# Nanobody mutations against ZapC

The target is the cell division protein ZapC from Pseudaeromonas: MILLPDDQWRWCYDEGRDKLLLDLTDEMQFETAYQAKQLSPSARQSHPFSLEDASYYFHLLECIGELPFSEPERVQLVLNAIAFCRFGKPMMPQSWYFKEVGLQPQPPLLGEVFSLIAEQGHGDFLVIEPGDKASVCLFLGDRLPVAEDKCLRQSSVIKVMNNRLVPFHAVSRALMQLA

The starting nanobody, numbered sequentially along its chain, is: QVQLVESGGGLVQAGGSLRLSCAASGRTSIILAMGWFRQAPGKEREIVGAIRWSLGGTYYADSVRGRVTISRDYAQNTVYLQMNSLKPEDTAVYYCAAVGYQIESGSDYVERKVYWGQGTQVTVSS

In silico complex, binder last:
């Protein structure tokens, strides 16, 4: 059973935990992956879970619906994506962690899933803020080392130039073309 | 470089089931996706389905949807194709394929590569 947004849902910040939260019911909270240093100052205030947030919620759930996450994991990923879309600080691209792909990039769409390739491995990312040249992406996997002192965890957010994104459709099409 | 070895093909009666396996060896850390293709006599090679390697999301061609399942054993670098309710038109050579990338150490670029197995024959008798 999928969790449905309620107009009583509210974003709030917990100073003690240093985390952005979403109050769901009197007894139930969702703790996002994000701390104040990643978020705009407005994240420190209480906000309703808006109609726009609800629209994102259903769209992103559909976008990752075919991926083999449990229902709780799927909800957590989507709520984290919304939290960062609404309250995240502007980011500079950090594309040097990832290899360029030799194709001319096209801007991605919100909710598309791409692979990024680092020196030590690769992982799959959800586009949460598409851009003409660079896009903000949310890591869907458990762990991806990208540098000696930097490892991405599930729901980590990074901005990269679009020429690093390896689309799933291109991977499937490459297989089909050789058939 | 990645090598792919298929197994599990053979003769089966219509309505039966068969499970194909494809083991990847070599530099398997570069695999982004694996898939299955088939080529019937006198026809073009066609995709059967594919699986994302890291997350496990699957894709199936419409002609086989509901009758096949692709799965993986991540630890053994093996992908499987379970085929049920087999029909004579499923008779074909089945090929495993992997999409990966090639990188020279220190390069800023990658080249996408496709690797193929040698194929395994599946024959469905009526």
């Amino acid at each position: 059973m999928i969790l449905l947004p309620d107009d009583q849902w509210r974003w709030c910040y917990d100073e003690g935990r240093d985390k952005l939260l979403l109050d769901l019911t009197d007894e139930m909270q969702f703790e996002t992956a994000y701390q104040a240093k990643q978020l705009s100052p407005s994240a420190r205030q209480s906000h309703p879970f808006s109609l726009e947030d609800a629209s994102y919620y259903f769209h992103l759930l559909e976008c990752i619906g075919e991926l083999p996450f449990s229902e709780p994991e799927r909800v957590q990923l989507v709520l984290n994506a919304i939290a960062f879309c609404r309250f995240g600080k502007p980011m500079m691209p950090q594309s040097w962690y990832f290899k360029e792909v030799g194709l001319q990039p096209q801007p991605p769409l919100l909710g598309e899933v791409f692979s990024l390739i680092a020196e030590q491995g690769h992982g799959d990312f959800l586009v949460i803020e598409p851009g003409d040249k660079a896009s903000v992406c949310l890591f869907l996997g458990d762990r991806l080392p990208v540098a000696e002192d930097k490892c991405l965890r599930q729901s980590s957010v990074i901005k990269v130039m679009n020429n690093r994104l390896v689309p799933f459709h291109a991977v499937s099409r490459a297989l089909m073309q050789l058939a | 470089q990645v090598q792919l070895v298929e197994s599990g093909g053979g003769l089966v009666q219509a309505g039966g089931s068969l499970r194909l396996s494809c083991a990847a060896s070599g530099r398997t850390s570069i695999i982004l996706a694996m898939g299955w293709f088939r080529q019937a006599p006198g026809k073009e090679r066609e995709i059967v389905g594919a699986i994302r390697w890291s997350l496990g999301g699957t894709y199936y061609a419409d002609s086989v949807r509901g009758r096949v399942t692709i799965s993986r054993d991540y630890a053994q670098n093996t992908v499987y194709l379970q085929m049920n309710s087999l029909k004579p038109e499923d008779t074909a050579v089945y090929y495993c394929a992997a999409v990966g990338y090639q990188i020279e150490s220190g390069s800023d670029y990658v080249e996408r590569k496709v690797y193929w197995g040698q194929g395994t024959q599946v024959t469905v008798s009526s």

All structures and changes in binding here come from computation, not experiment.

## The CDR1 and CDR2 loops

Q: Is the S29T mutant predicted to bind better than, worse than or the same as the parent sequence?

A: Worse. Ser29 in CDR1 makes a backbone hydrogen bond to the target's His122. Threonine adds a methyl branch that may disturb the local backbone, but the mutant cannot be placed reliably on the target, so the cause is uncertain.

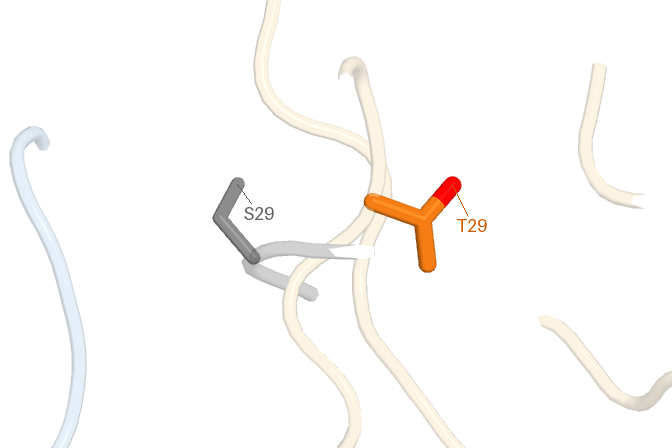
S29T is overlaid on the parent's pose, with the old side chain gray and the new one orange; target residues, blue in these close-ups, are too distant to appear. Throughout, dashed lines are the polar contacts of just the one model drawn; some don't hold up in repeat predictions, and the text doesn't count them.

Q: Is the R52Y mutant expected to bind more weakly than the parent sequence?

A: Yes, more weakly. Arg52 in CDR2 forms a salt bridge with the target's Asp124, hydrogen-bonds to the backbone of its Val113 and rests against its Phe168. Tyrosine cannot supply the positive charge, a plausible reason for the drop, though the mutant's pose is too uncertain to confirm it.

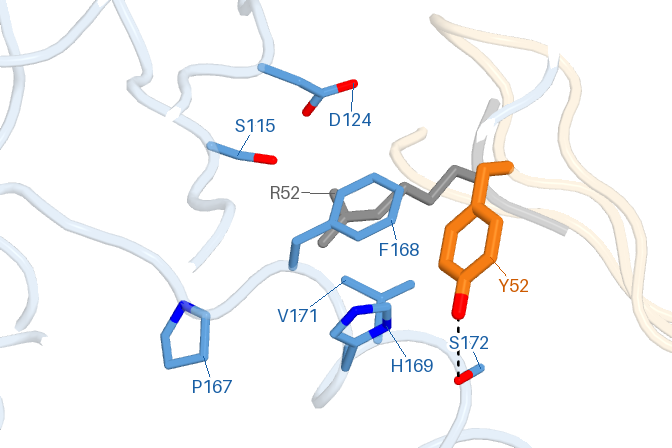
R52Y is shown with target residues including Ser115, Asp124 and Phe168.

Q: Does the G57P mutant outperform the parent sequence in predicted binding?

A: Yes, and it becomes the parent sequence. Gly57 in CDR2 only grazes the target's Glu66, Leu67 and Pro68, whereas proline sets a nonpolar ring against its Phe168 and may also stiffen the loop. Elsewhere, the binder's Arg27 gains a salt bridge and a hydrogen bond with target Glu119, and its Leu32 reaches target Val171. Some packing with the target's Leu67, Met176 and Ala179 is lost.

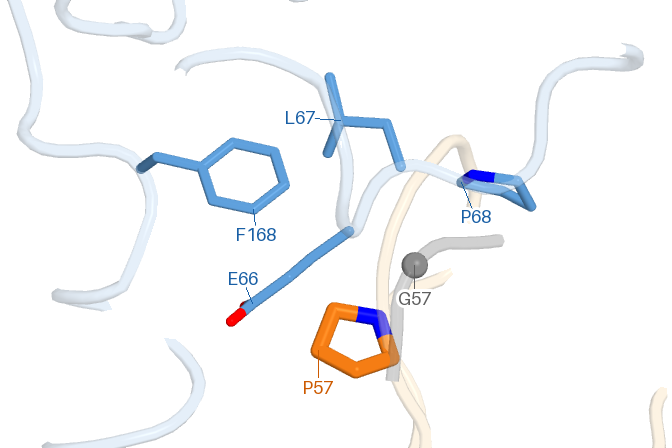
G57P is shown with the target's Glu66, Leu67, Pro68 and Phe168.

## Along CDR3

Q: Does A97S improve or worsen computed binding?

A: It worsens it greatly. Ala97, at the base of CDR3, lightly touches the target's Leu175, and serine brushes both Leu175 and Leu178. So small a change in contacts does not explain the loss. A hydroxyl may be poorly accommodated beside these nonpolar helix residues.

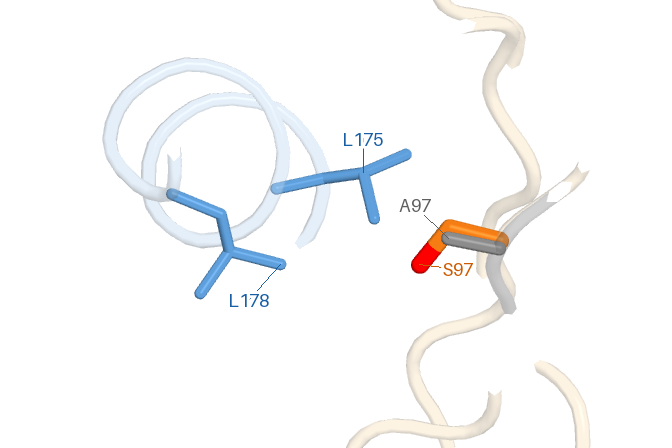
A97S is shown with the target's Leu175 and Leu178.

Q: Is Y101D bad news for predicted binding?

A: Yes, binding suffers badly. The binder's Tyr101 lies against a hydrophobic patch formed by the target's Val101, Ile117 and Val166. Aspartate replaces the broad ring with a short, charged group that would be costly to bury there. That is a likely cause, although the mutant has no dependable pose.

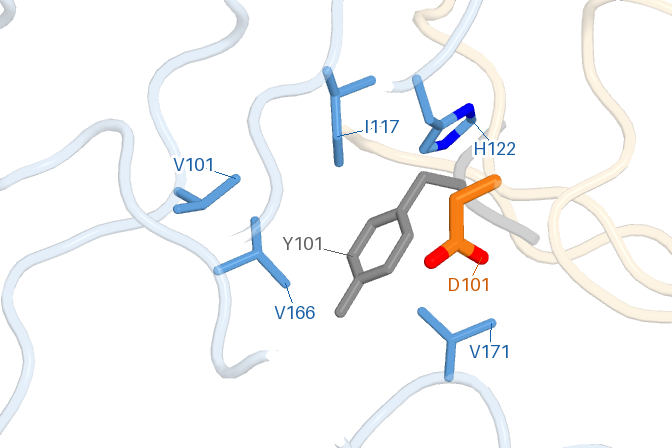
Y101D is shown with target residues including Val101, Ile117 and Val166.

Q: Should the S107Y mutant bind better than, worse than or the same as the parent sequence?

A: Much worse, by prediction. The backbone of Ser107 hydrogen-bonds to the target's Lys99. With tyrosine, that bond disappears and only a glancing contact remains. The bulky ring may shift this stretch of CDR3 without offering useful packing in return.

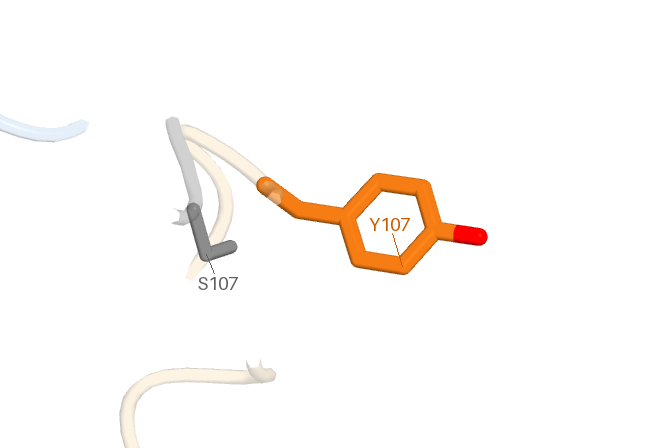
S107Y is shown with no target residue near enough to draw.

Q: Is the S105L mutant a weaker predicted binder than the parent sequence?

A: Yes, weaker. Neither serine nor leucine at this CDR3 position keeps a steady contact with the target. The binder's Ile103 gains packing against target Lys99, while its Arg27 loses the hydrogen bond to the backbone of target Glu119. Any effect seems indirect, and the contacts offer no clear explanation.

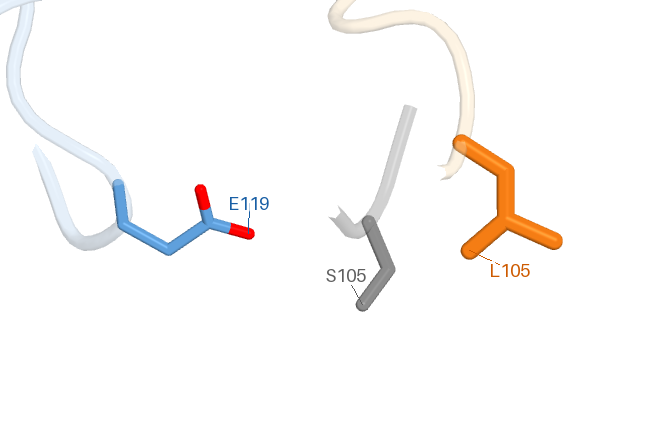
S105L is shown with the target's Glu119.

Q: Is the V110A mutant expected to outperform the parent sequence?

A: Yes, and V110A is carried forward. Val110 sits against the target's Lys99, Val101 and Ile117 and shares a backbone hydrogen bond with its Glu100. Alanine keeps that bond and the Lys99 contact but gives up the other two. Meanwhile, the binder's Leu32 gains packing with target Ile117, and its Ile103 with target Lys99. The smaller side chain may let its neighbors settle more closely.

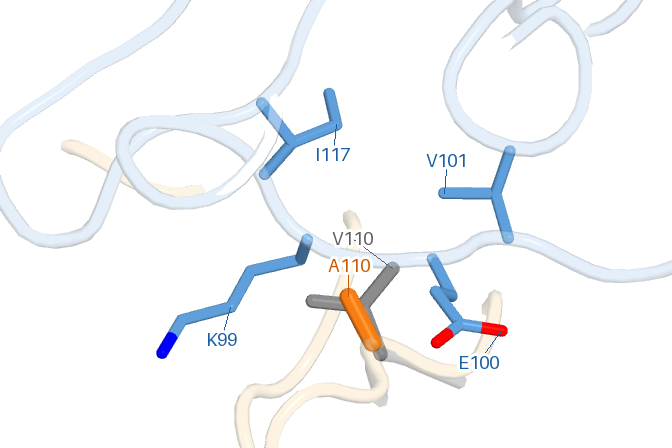
V110A is shown with the target's Lys99, Glu100, Val101 and Ile117.

Q: Does S105P improve or worsen modelled binding?

A: Neither; it looks neutral, and the parent sequence stays. Like serine, proline makes no lasting contact with the target. The loop apparently tolerates its rigid ring, so the cost of leucine here is unlikely to come simply from losing the serine hydroxyl.

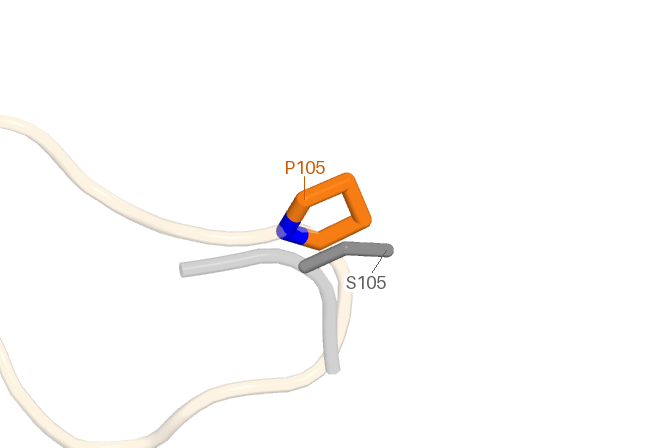
S105P is shown with no target residue within drawing range.

## Across the binding loops

Q: Are P57M and Y109R together bad news for predicted binding?

A: No, good news: binding rises, and both mutations join the parent sequence. By now Pro57 makes only slight contact with the target's Phe168, while the longer, flexible methionine lies against its Glu66, Pro68 and Phe168. In CDR3, Tyr109 rests on target Glu100, whereas arginine just skims the target's Lys99, Glu100 and Gly102.

The binder's Arg52 also gains packing with target Val171 as its Ala33 loses it, and its Leu55 regains target Leu67. Methionine's reach and a positive charge near Glu100 could each help, but this mutant cannot separate them.

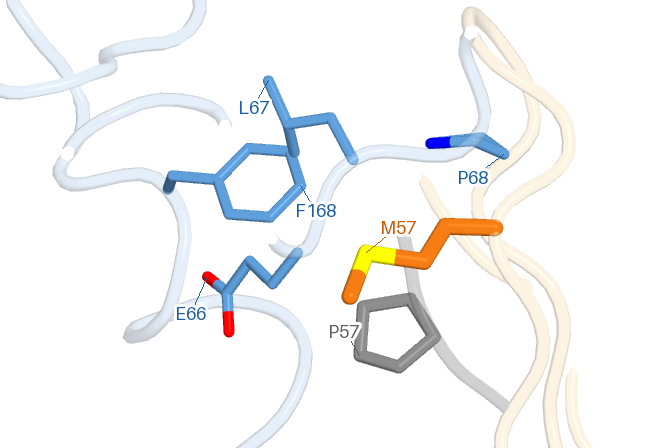
P57M is shown with the target's Glu66, Leu67, Pro68 and Phe168.

Q: With L32I and R112Q, is computed binding better than, worse than or the same as that of the parent sequence?

A: Worse. Leu32 in CDR1 spans the target's Ile117, His122 and Val171, and isoleucine, which branches nearer the backbone, loses Ile117. Arg112 in CDR3 lies against target Ala174, which the shorter glutamine hardly reaches. The binder's Arg52 also loses target Val171. Both mutations thin the packing, and either could be responsible.

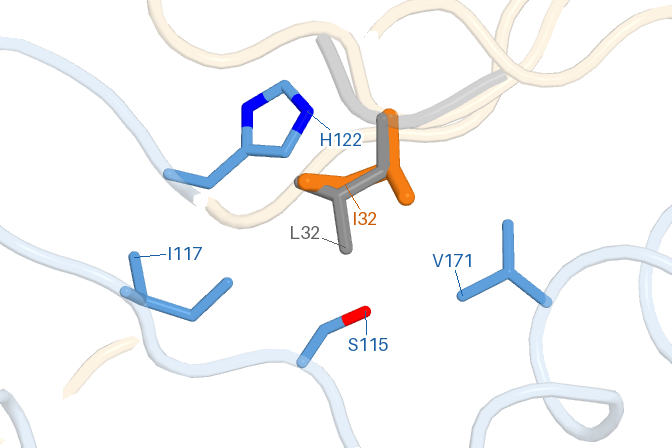
L32I is shown with the target's Ser115, Ile117, His122 and Val171.

Q: Is the Y101W mutant predicted to bind worse than the parent sequence?

A: Yes, far worse. Tryptophan covers the same target residues as tyrosine: Val101, Ile117 and Val166. In CDR2, Ser54 gains a hydrogen bond to target Asp124 and Arg52 loses target Val171. These changes do not account for so large a drop. Taken with Y101D, the result suggests that the patch needs tyrosine's particular size and shape, or perhaps its hydroxyl.

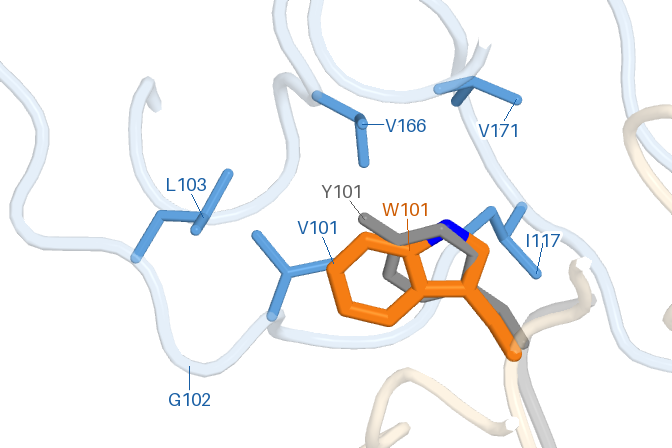
Y101W is shown with target residues including Val101, Ile117 and Val166.

Q: Does the mutant with W53R and R109Y outperform the parent sequence in modelled binding?

A: No, it underperforms. Arginine at CDR2 position 53 still meets the target's His122, as tryptophan does, and tyrosine at 109 restores packing with target Glu100. The binder's Ser54 gains a bond to target Asp124, but its Arg27 loses the hydrogen bond to target Glu119 and its Arg52 loses target Val171. Removing the ring at 53 or the charge at 109 might explain the decline; their effects are not separated.

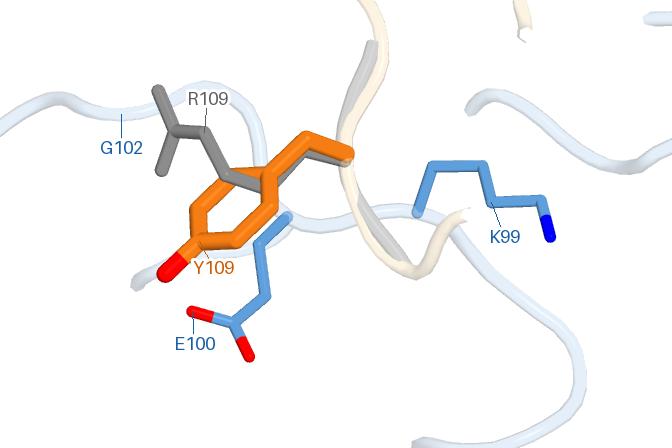
R109Y is shown with the target's Lys99, Glu100 and Gly102.

Q: Does R109K improve or worsen predicted binding?

A: Neither; the two are comparable, and Arg109 is retained. Lysine keeps the positive charge and the faint contacts with the target's Lys99 and Glu100, so arginine's specific shape seems unnecessary. The binder's Arg52 again loses target Val171, which suggests that this loss alone does not explain the weaker mutants that share it.

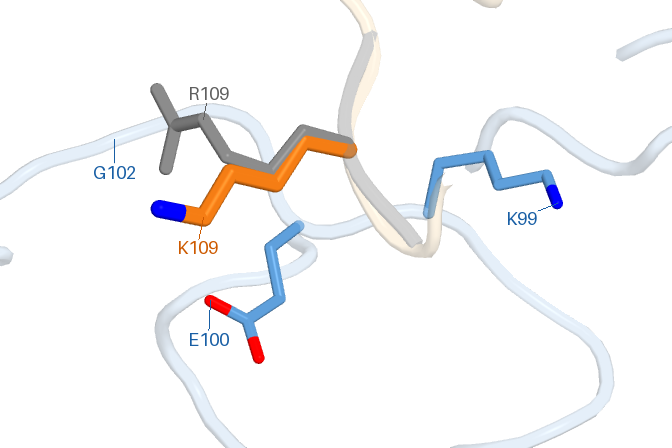
R109K is shown with the target's Lys99, Glu100 and Gly102.

Q: Is the pairing of I31D and S107M bad news for computed binding?

A: Yes, binding suffers. Ile31 in CDR1 makes a backbone hydrogen bond to the target's His122, which aspartate merely grazes. Methionine at 107, unlike tyrosine, keeps the backbone bond to target Lys99. The binder's Arg27 loses both links to target Glu119 and its Arg52 loses target Val171, despite new contacts from its Ala33, Ser54 and Leu55. Disruption of CDR1 is a plausible cause, but S107M may contribute.

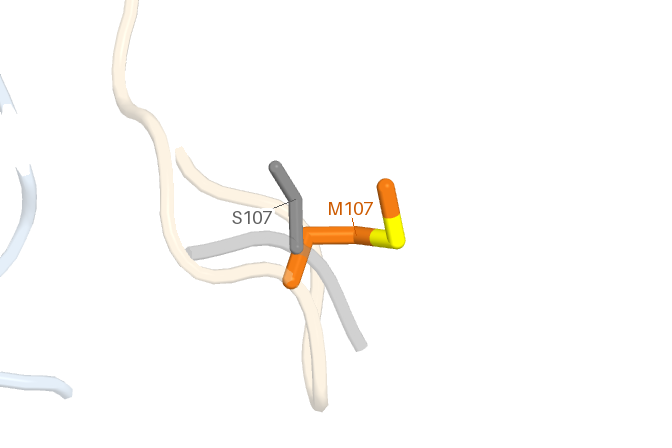
S107M is shown with no target residue close enough to include.

Q: Is the R52N mutant expected to bind better than, worse than or the same as the parent sequence?

A: Worse. Arg52 now forms a salt bridge with the target's Asp124, hydrogen-bonds to its Ser115 and Phe168 backbone, and packs against Phe168 and Val171. Short, neutral asparagine keeps only the Phe168 packing. Other contacts shift too: the binder's Ser54 bonds to target Asp124, while its Arg45 and Arg112 lose their holds on target Leu178 and Ala174, respectively. Together with R52Y, this points to a need for a long, positive side chain.

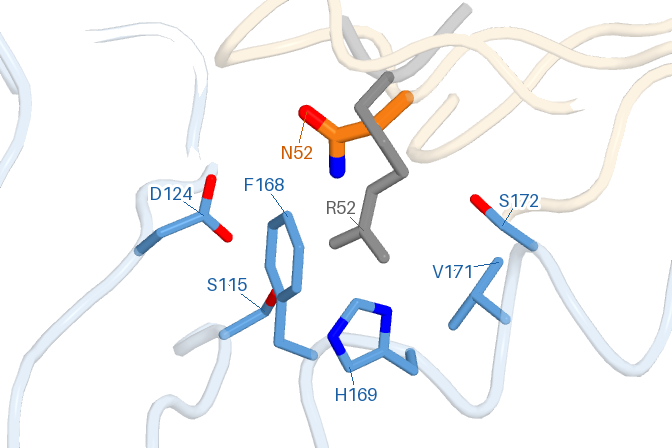
R52N is shown with target residues including Ser115, Asp124, Phe168 and Val171.

## The whole interface

The best design carries G57M (by way of proline), Y109R and V110A. Its interface is modelled with confidence, and it is predicted to bind far better than the starting nanobody.

Its sequence is: QVQLVESGGGLVQAGGSLRLSCAASGRTSIILAMGWFRQAPGKEREIVGAIRWSLGMTYYADSVRGRVTISRDYAQNTVYLQMNSLKPEDTAVYYCAAVGYQIESGSDRAERKVYWGQGTQVTVSS

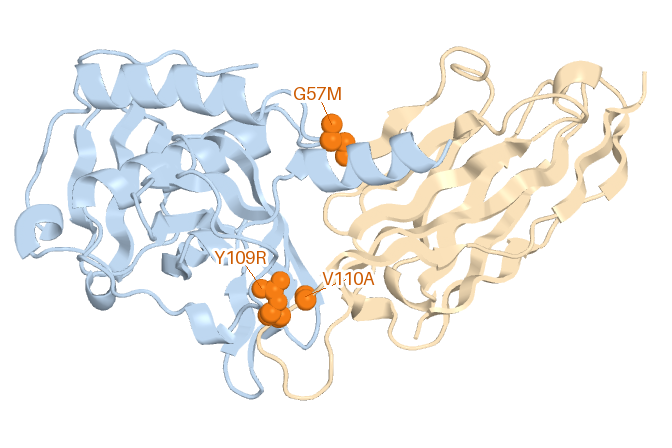
The final complex shows the target in pale blue and the binder in pale orange, with side chains that differ from the start as orange spheres.

The predictions favor arginine at binder position 52, paired with target Asp124, and tyrosine at 101, on the target's Val101, Ile117 and Val166. They favor a nonpolar side chain at 57 that reaches target Phe168, and a small alanine at 110. Arginine and lysine serve equally at 109, though a benefit from the charge is not isolated.

The favored design keeps backbone hydrogen bonds from binder residues 31, 107, 108 and 110 to the target's His122, Lys99 and Glu100, along with the salt bridge from binder Arg27 to target Glu119. The binder's Phe37, Ile47, Tyr59, Val99, Val114 and Trp116, none of them varied here, cover the target's hydrophobic C-terminal end.

The predictions argue most strongly against serine at binder position 97, aspartate or tryptophan at 101, and tyrosine at 107. They also disfavor tyrosine or asparagine at 52, threonine at 29 and leucine at 105. Mutations at 31, 32, 53 and 112 appear only in weaker double mutants, so keeping the original residues there is the cautious choice.